# Editing a minibinder against an Lrp/AsnC family regulator

The target is an Lrp/AsnC family transcriptional regulator from an Actinomycetes bacterium.

Target sequence: MAAPRFDDLDLRIIDALAEDGRRPFTSVAHELGVAEATIRARVARLQRINAIRFVTDVKPHELGLLFAYLGVRLGGREVRAAIDGLCAIPEAVYVIECTGHYDVLVEIVAQDGDDLLRVMQDEVRAVPGVIEVDSFVGLRIAKGTFRYTDLGRAGEPPHR

Starting binder sequence: GRLRTYLYVTATFTDKDGVRYLVAYEIPLNPEEDLTPEERRQRRQALELFRAIAERFPNARFSFERVEEES

Backbone model:
């Protein structure tokens, strides 16, 4: 009854735009052997359902900034309130609810070490239920792309 | 293959409300003339961070591990 949320064409479009989101849709259509109107409609739908966004990908270390991932543990059942509080932090780039030792992972961008401590002490600490904050300061971003058509294809030749 | 030498530093501390913190970073130990500009910046930032922790949290516990890796 419900249509599939994604199909193989959707994943191929995502991969075709992964290196450069400004790539012309006519070029994508040519590569994938479909009409440009089809590409445009699929991209519009993917954006509408919030499956993709076109943004500037910034490497903070290239700008002389610090970036860090914070592992946050919560002491109670206030996970939704904590997520909302963490998302409101201006320095927070990603807030990820997770399993394991930590309840939430937060990516922070900070001006320097003093600023990172300020964010941890003033912003993260103010979030309800925080009992532990571990900082993993980033050195560099070694990889930031993924080919979604590669899921489940271990051992197959790479897609061209 | 360059031999990369660094100090892996972990600081743990607790604020007045009992919230526990752990901060880990790496301090490049190779001679300054052998460091890339990025490694020099990393060393400066790491030293500043851990110095700030030591000044603000006199109860901070530091651990150090010297690491050598081929890059």
């Amino acid at each position: 009854m419900a249509a599939p949320r994604f199909d193989d064409l959707d994943l191929r479009i995502i991969d075709a735009l992964a290196e450069d989101g400004r790539r012309p849709f006519t070029s994508v259509a040519h590569e994938l052997g479909v009409a440009e109107a089809t590409i445009r409609a699929r991209v519009a739908r993917l954006q509408r359902i919030n499956a993709i966004r076109f943004v500037t990908d910034v490497k903070p270390h290239e700008l002389g900034l610090l970036f860090a991932y914070l592992g946050v543990r919560l002491g109670g059942r206030e996970v939704r309130a904590a997520i909302d509080g963490l998302c409101a932090i201006p320095e927070a780039v990603y807030v990820i609810e997770c399993t394991g030792h930590y309840d939430v992972l937060v990516e922070i961008v900070a001006q320097d070490g003093d600023d990172l401590l300020r964010v941890m002490q003033d912003e993260v600490r103010a979030v309800p239920g925080v009992i532990e904050v571990d900082s993993f300061v980033g050195l560099r971003i070694a990889k930031g792309t993924f080919r979604y058509t590669d899921l489940g294809r271990a051992g197959e030749p790479p897609h061209r | 293959g360059r031999l990369r030498t660094y100090l892996y530093v972990t600081a743990t501390f607790t604020d007045k409300d009992g919230v526990r913190y752990l901060v880990a970073y790496e301090i490049p130990l190779n001679p300054e003339e052998d460091l890339t500009p990025e490694e020099r910046r990393q060393r400066r930032q790491a030293l500043e961070l851990f110095r700030a922790i030591a000044e603000r949290f006199p109860n901070a516990r530091f651990s150090f591990e010297r690491v050598e890796e081929e890059s």

Every structure here, and every verdict on whether binding rises, falls or holds, is computed rather than measured.

## Round 1: Tyr21Lys + Val23Met + Ala24Val

These edits lie in the binder's second strand. The incumbent, for now the starting design, has no reliable placement on the target, so the old residues have no assignable partners. Against the target, the edits make for a worse predicted binder. The variant is also unplaced, leaving no contacts to explain the loss.

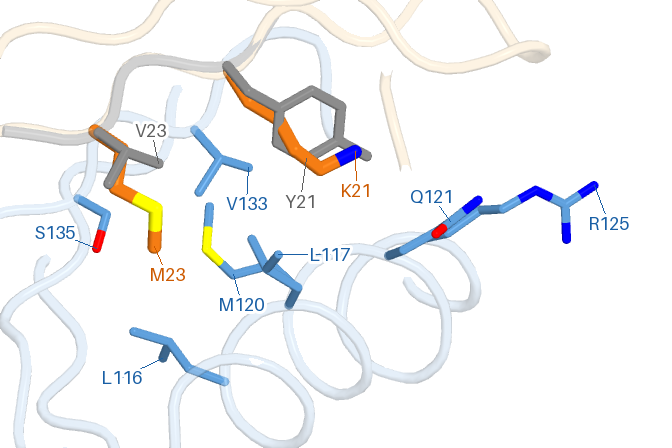
Val23Met and Tyr21Lys near target Met120, Gln121 and Ser135, with old side chains gray, new ones orange and target residues blue. Here and below, any dashes link polar atoms that lie close in one sampled model; the discussion ignores those that don't recur across predictions.

## Round 2: Asp17Asn + Tyr21Phe + Ile53Val

The binder loses a loop charge, a strand hydroxyl and a helix methyl group, none with a known partner. After these edits, predicted affinity is lower. The docking remains uncertain, and no single edit can be blamed.

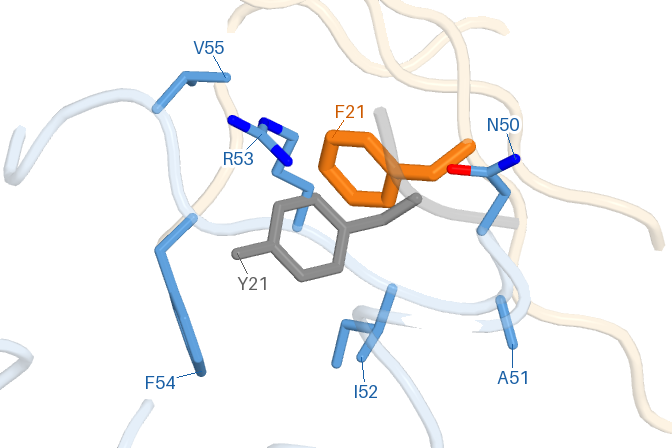
Tyr21Phe with target residues Asn50 to Val55, the old binder laid onto the new pose.

## Round 3: Glu48Ala

Glu48, in the binder's helix, has no established contact. What the edit does to predicted binding is leave it about as it is. Alanine grazes the target's Asp114, probably too lightly to matter, and the incumbent stays.

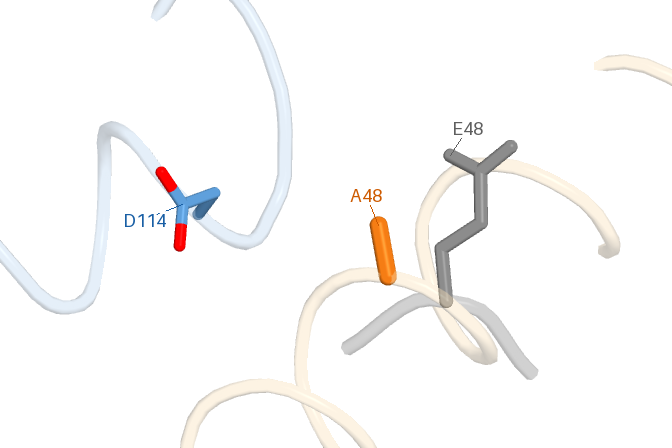
Glu48Ala beside target Asp114.

## Round 4: Asp17Thr + Tyr21Arg + Glu38Arg

Three unplaced binder residues change, each making the chain more positive. Binding is expected to decrease relative to the incumbent. With neither design reliably docked, the cause is unclear.

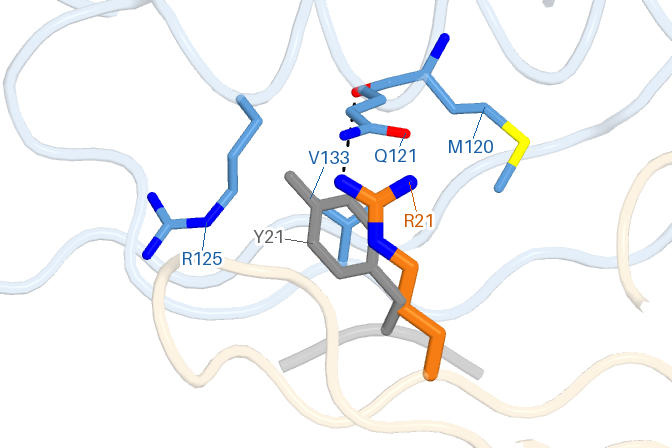
Tyr21Arg with target Met120, Gln121, Arg125 and Val133.

## Round 5: Phe13Tyr

This edit adds a hydroxyl to a ring in the binder's first strand, so far without a defined partner. The predicted outcome, compared with the incumbent, is a gain. Tyr13 hydrogen-bonds to the target's Gln121, which phenylalanine's side chain cannot do. That directional bond plausibly helps settle the binder into one position, and the variant becomes the incumbent.

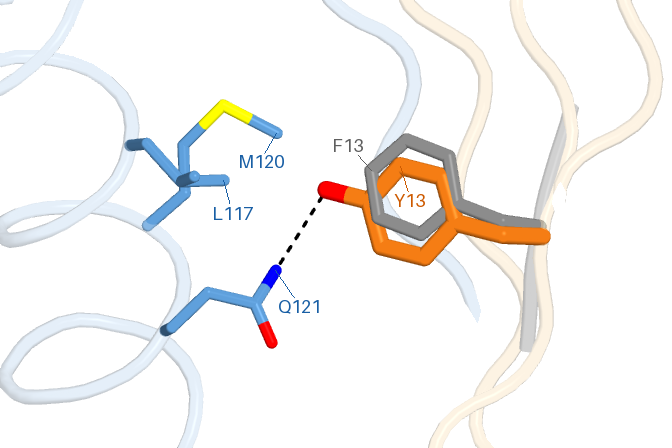
Phe13Tyr with target Leu117, Met120 and Gln121.

## Round 6: Val19Tyr + Arg20Gln + Glu38Asp

The binder's Val19 rests against the target's Arg125, Val130 and Ile131. Its neighbor Arg20 pairs through the backbone with target Ile131 and Val133 and forms a salt bridge with Glu132. The binder's Glu38 lies near a like charge, target Glu62.

The substitutions sharply reduce predicted affinity, and the model can no longer place the binder. Tyrosine may be too bulky for valine's site, and glutamine cannot keep the salt bridge, but these effects are not separated.

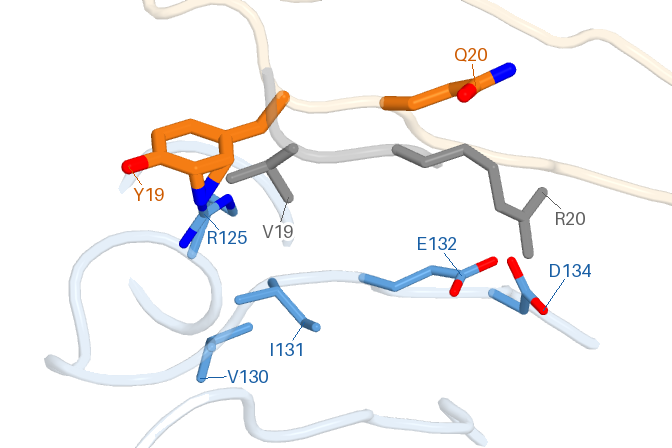
Val19Tyr and Arg20Gln with target Arg125, Val130, Ile131, Glu132 and Asp134.

## Round 7: Asp15Tyr + Leu22His

The binder's Asp15 forms a salt bridge with target Arg125, while Leu22 makes backbone hydrogen bonds to target Val133 and Ser135. The pair makes for a far worse predicted binder, with no dependable docking. Histidine retains the backbone groups needed for strand pairing, so the lost charge at 15 is the readier suspect, though either edit could contribute.

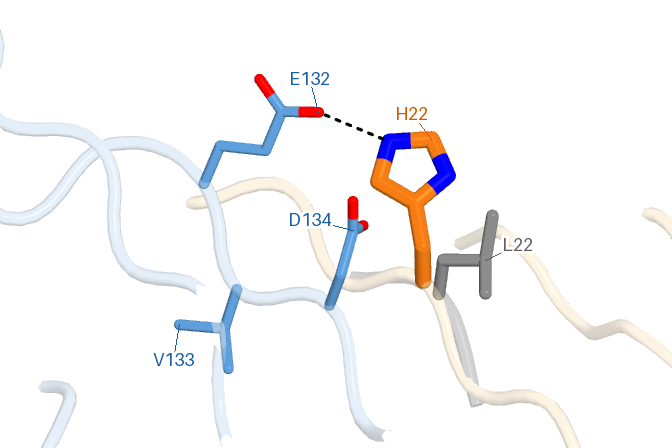
Leu22His with target Glu132, Val133 and Asp134.

## Round 8: Leu22Lys + Ala24Asn + Ala52Gly

The binder's Leu22 pairs with the target strand, and Ala24 brushes target Ser135 and Val137. In the binder's helix, Ala52 grazes target Asp114 and Leu117. After these edits, predicted affinity is higher, and all three are carried forward.

Lys22 keeps the backbone bonds and lies against target Asp134, a suitable neighbor for a positive side chain. Asn24 and Gly52 touch only lightly. The binder's Glu48 gains a hydrogen bond to the backbone of target Gly113, and its Leu49 meets target Leu117. Perhaps glycine lets the helix sit closer, but the credit belongs to the set.

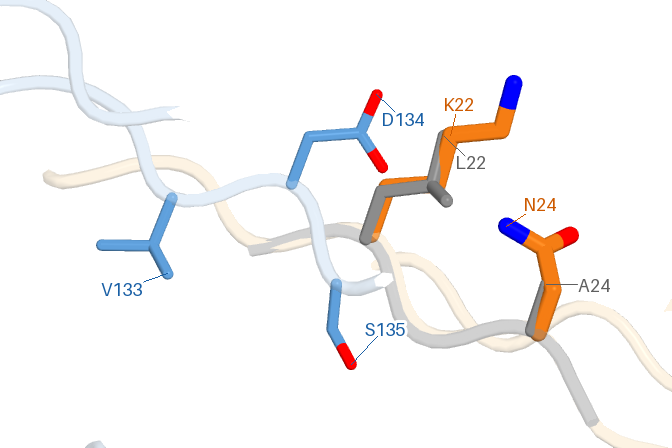
Leu22Lys and Ala24Asn with target Val133, Asp134 and Ser135.

## Round 9: Asp15Tyr + Glu26Asn

The binder's Asp15 still bridges to target Arg125, whereas Glu26 only skims target Leu139. What these edits do to predicted binding is weaken it greatly, leaving the placement uncertain. Asp15Tyr has now accompanied a large loss with two different partners, which suggests that this position needs its acid or cannot house a ring.

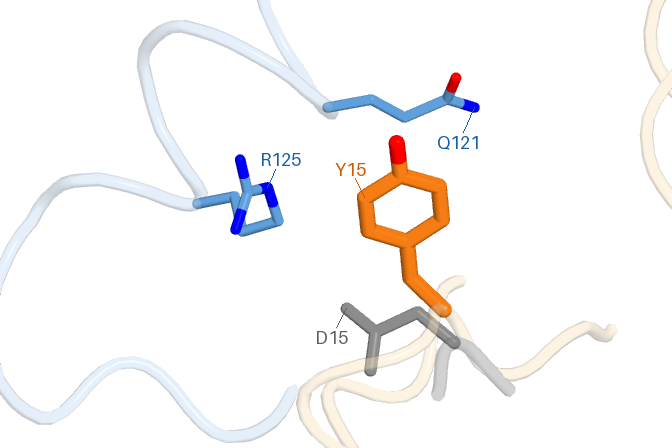
Asp15Tyr with target Gln121 and Arg125.

## Round 10: Asp17Pro + Arg20Gln + Phe57Leu

The binder's Asp17 forms a salt bridge with target Arg125. Its Arg20 bridges to target Glu132, though it also lies near the positive Arg73. The binder's Phe57 leans on target Gln121. Binding is expected to decrease relative to the incumbent.

Pro17 has no lasting contact, Gln20 keeps only its backbone pairing, and Leu57 still reaches target Gln121. The lost salt bridges are a likely cause, along with lost packing at binder positions 23 and 25.

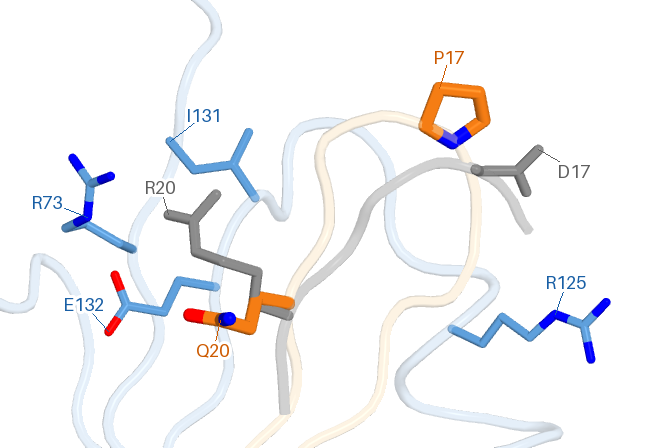
Arg20Gln and Asp17Pro with target Arg73, Arg125, Ile131 and Glu132.

## Round 11: Tyr21Phe + Tyr25Phe + Glu26Leu

The binder's Tyr21 contacts target Gln121 and Val133, its Tyr25 covers target Val137 and Leu139, and its Glu26 skims that same leucine. The predicted outcome is a wash, so the incumbent stays.

Phe21 additionally reaches target Met120 and Arg125, but Phe25 loses Leu139, Leu26 remains marginal, and the binder's Leu49 leaves target Leu117. Gains and losses may cancel. Neither tyrosine hydroxyl appears essential here.

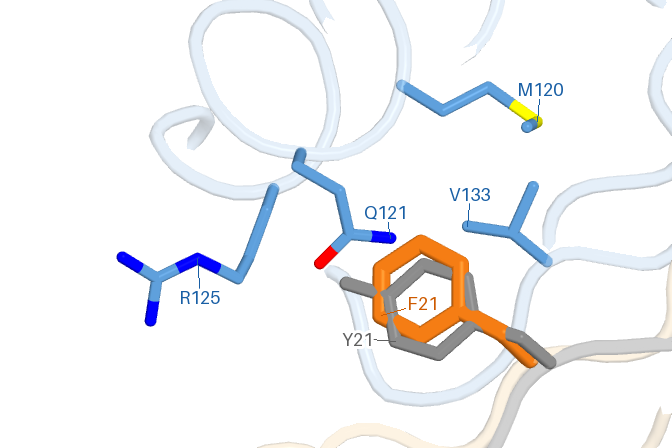
Tyr21Phe with target Met120, Gln121, Arg125 and Val133.

## Round 12: Lys16Glu + Tyr21Trp + Val23Asp

The binder's Lys16 has no persistent partner. Its Tyr21 touches target Gln121 and Val133, and its Val23 sits against target Met120 and Ser135. The substitutions enhance predicted affinity, giving a new incumbent.

Trp21 spreads over the target's Met120, Gln121, Val124, Arg125 and Val133, so its larger ring seems well suited to this patch between helix and strand. Asp23 hydrogen-bonds to target Ser135, and Glu16 forms a salt bridge with target Arg125. This round alone cannot divide the credit.

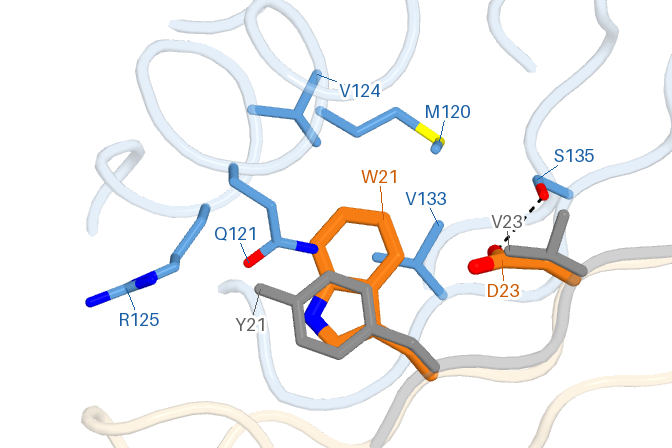
Tyr21Trp and Val23Asp with target Met120, Gln121, Val124, Arg125, Val133 and Ser135.

## Round 13: Glu16Lys

This edit reverts the binder loop residue that now bridges to target Arg125. It makes for an essentially unchanged predicted binder, and Glu16 is retained.

Lysine puts a like charge near the arginine at little apparent cost, perhaps because the binder's Asp15 and Asp17 already supply acids. The previous gain therefore probably comes from Trp21, Asp23 or both. A salt bridge in a model need not be an important one.

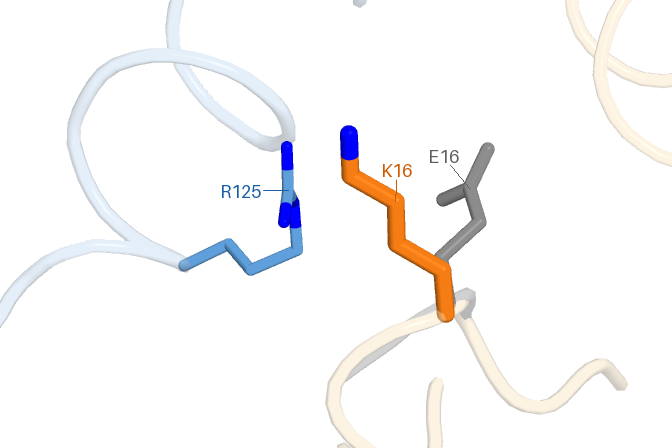
Glu16Lys beside target Arg125.

## Round 14: Glu48Tyr

The binder's Glu48 fits against target Gly113 and Asp114 and hydrogen-bonds to the Gly113 backbone, despite the nearby negative charges of Asp112 and Asp114. After the edit, predicted affinity is far lower.

Tyrosine makes only glancing contact. The binder's Gln45 trades its bond to the backbone of target Gly64 for one to Gly113, and its Arg56 loses a salt bridge with target Asp122. The ring probably shifts the helix while forfeiting glutamate's hydrogen bond. Alanine was tolerated in round 3, but it is small, and that incumbent had no settled interface to disturb.

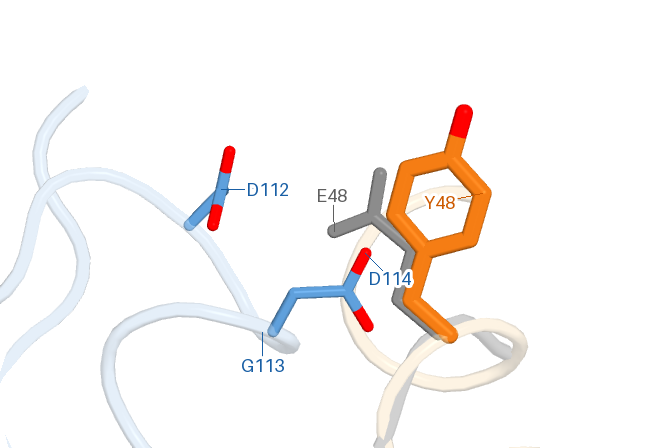
Glu48Tyr with target Asp112, Gly113 and Asp114.

## Round 15: Glu16Val + Glu48Leu + Ile53Asn

The binder's Glu16 bridges to target Arg125, its Glu48 bonds to target Gly113, and its Ile53 rests on target Leu117. What the trio does to predicted binding is weaken it severely, and the docking becomes unreliable.

Since the acid at 16 appears dispensable, suspicion falls on the helix edits. Leucine cannot make glutamate's hydrogen bond, and polar asparagine is a poor partner for a leucine side chain.

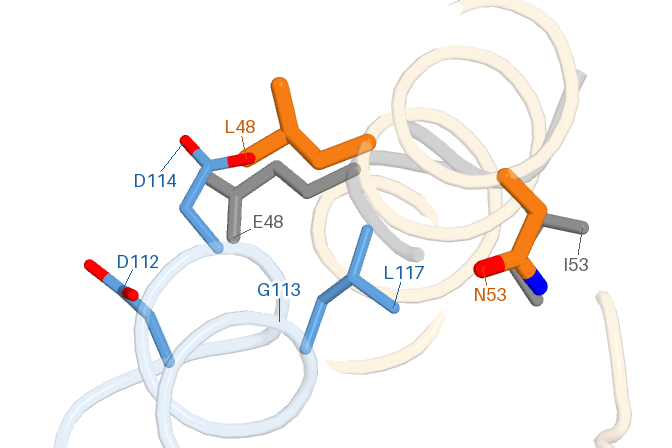
Glu48Leu and Ile53Asn with target Asp112, Gly113, Asp114 and Leu117, the variant laid onto the earlier design's pose.

## Round 16: Asp15Gly + Val19Thr + Lys22Tyr

The binder's Asp15 bridges to target Arg125, its Val19 touches target Val130 and Ile131, and its Lys22 pairs with the target strand. Binding is expected to fall steeply relative to the incumbent, and no trustworthy placement remains.

Threonine brings a hydroxyl to a nonpolar contact, and tyrosine removes a positive charge near target Asp134. Glycine again strips the acid from position 15, this time without adding bulk, which suggests that the charge matters, although no variant isolates it.

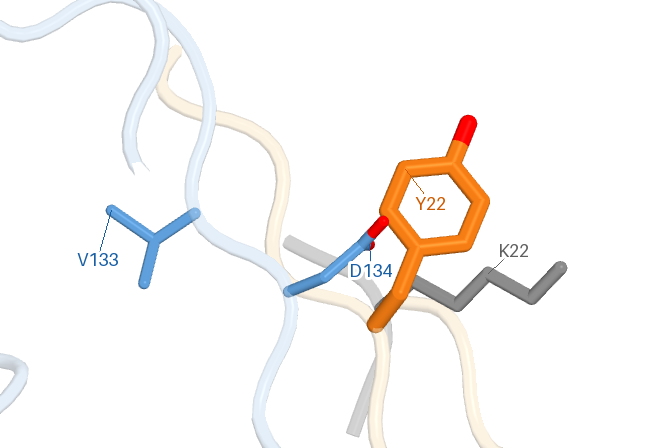
Lys22Tyr with target Val133 and Asp134.

## Round 17: Tyr8Ala + Val19Ile

Tyr8, in the binder's first strand, has no regular contact with the target, while Val19 lies on target Val130 and Ile131. The predicted outcome is a gain, and both edits enter the incumbent.

Ile19 keeps those contacts and also reaches target Arg125. A slightly larger aliphatic group may fill this site better, without tyrosine's bulk or threonine's polarity. Ala8 makes no steady contact, but an indirect contribution cannot be excluded.

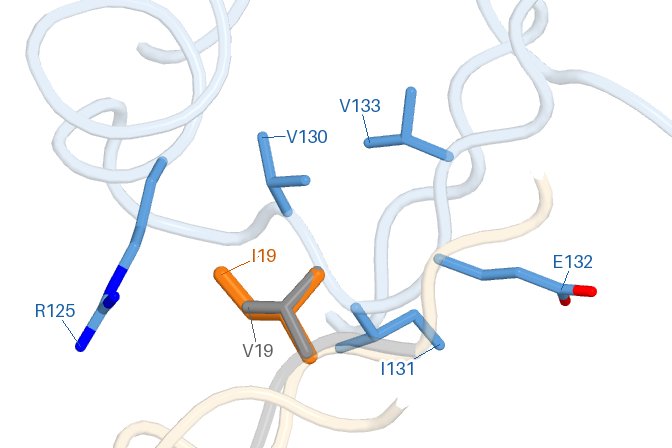
Val19Ile with target Arg125, Val130, Ile131, Glu132 and Val133.

## Round 18: Asp23Glu

The binder's Asp23 hydrogen-bonds to target Ser135, and the edit lengthens it by one methylene. The substitution reduces predicted affinity. Glu23 lies against target Met120 and Ser135 but loses the hydrogen bond. With charge unchanged, the likely problem is reach: the longer side chain misplaces its carboxylate.

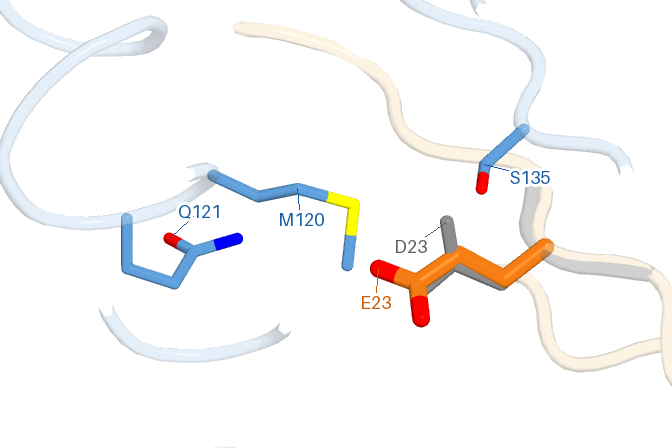
Asp23Glu with target Met120, Gln121 and Ser135.

## Round 19: Glu16Lys + Asp17Phe + Glu38His

The binder's Glu16 and Asp17 both bridge to target Arg125, and its Glu38 brushes target His61 and Leu139. These edits make for a worse predicted binder.

Lys16 has no stable contact, and Phe17 lies against the arginine without offsetting its charge. His38 meets target His61 and bonds to the Leu139 backbone, while the binder's Arg41 loses its bond to the His61 backbone. Lys16 alone was tolerated, so the cost probably comes from losing Asp17 as well, from the rearrangement around His38, or both.

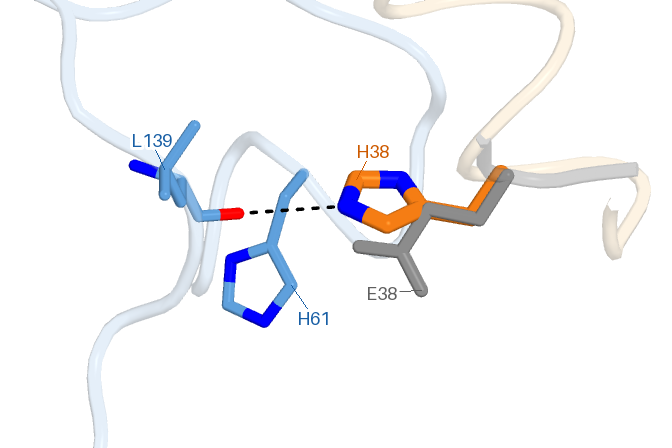
Glu38His with target His61 and Leu139.

## The resulting design

The best design is the incumbent from round 17. It carries Tyr8Ala + Phe13Tyr + Lys16Glu + Val19Ile + Tyr21Trp + Leu22Lys + Val23Asp + Ala24Asn + Ala52Gly. It is predicted to bind far better than the start, with a confidently modelled interface.

Final binder sequence: GRLRTYLAVTATYTDEDGIRWKDNYEIPLNPEEDLTPEERRQRRQALELFRGIAERFPNARFSFERVEEES

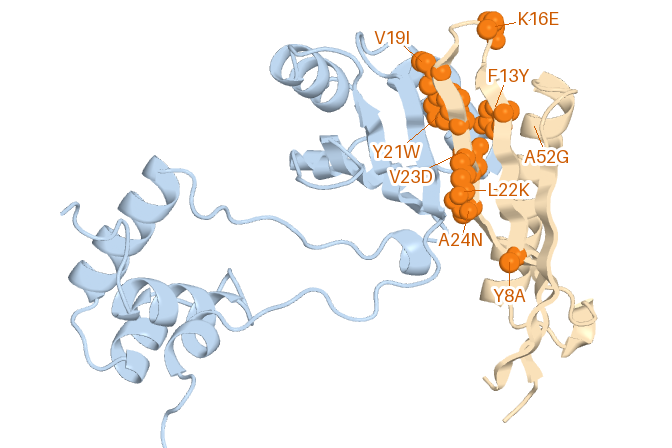
The whole final complex, with the target pale blue, the binder pale orange and side chains that differ from the start as orange spheres.

## What this target wants from a binder

The predictions favor a binder strand whose positions 20, 22 and 24 pair through the backbone with the target's Ile131 to Val137. Along it, they favor a branched aliphatic residue at 19, arginine at 20 facing target Glu132, a large aromatic at 21 over target Met120 and Val133, lysine at 22 beside target Asp134, and a short hydrogen-bonding residue at 23 for target Ser135. Most of these preferences are inferred from grouped edits.

At the target's helical surface, they favor Tyr13 bonding to target Gln121 and acids at binder positions 15 and 17 around target Arg125, with the acid at 16 optional. The binder's helix does best with Glu48 bonding to the backbone of target Gly113, and with nonpolar Leu49 and Ile53 against target Leu117.

The predictions argue against removing the acid at 15, placing tyrosine or threonine at 19, lengthening Asp23, or replacing Glu48 with a bulky residue merely because like charges lie nearby.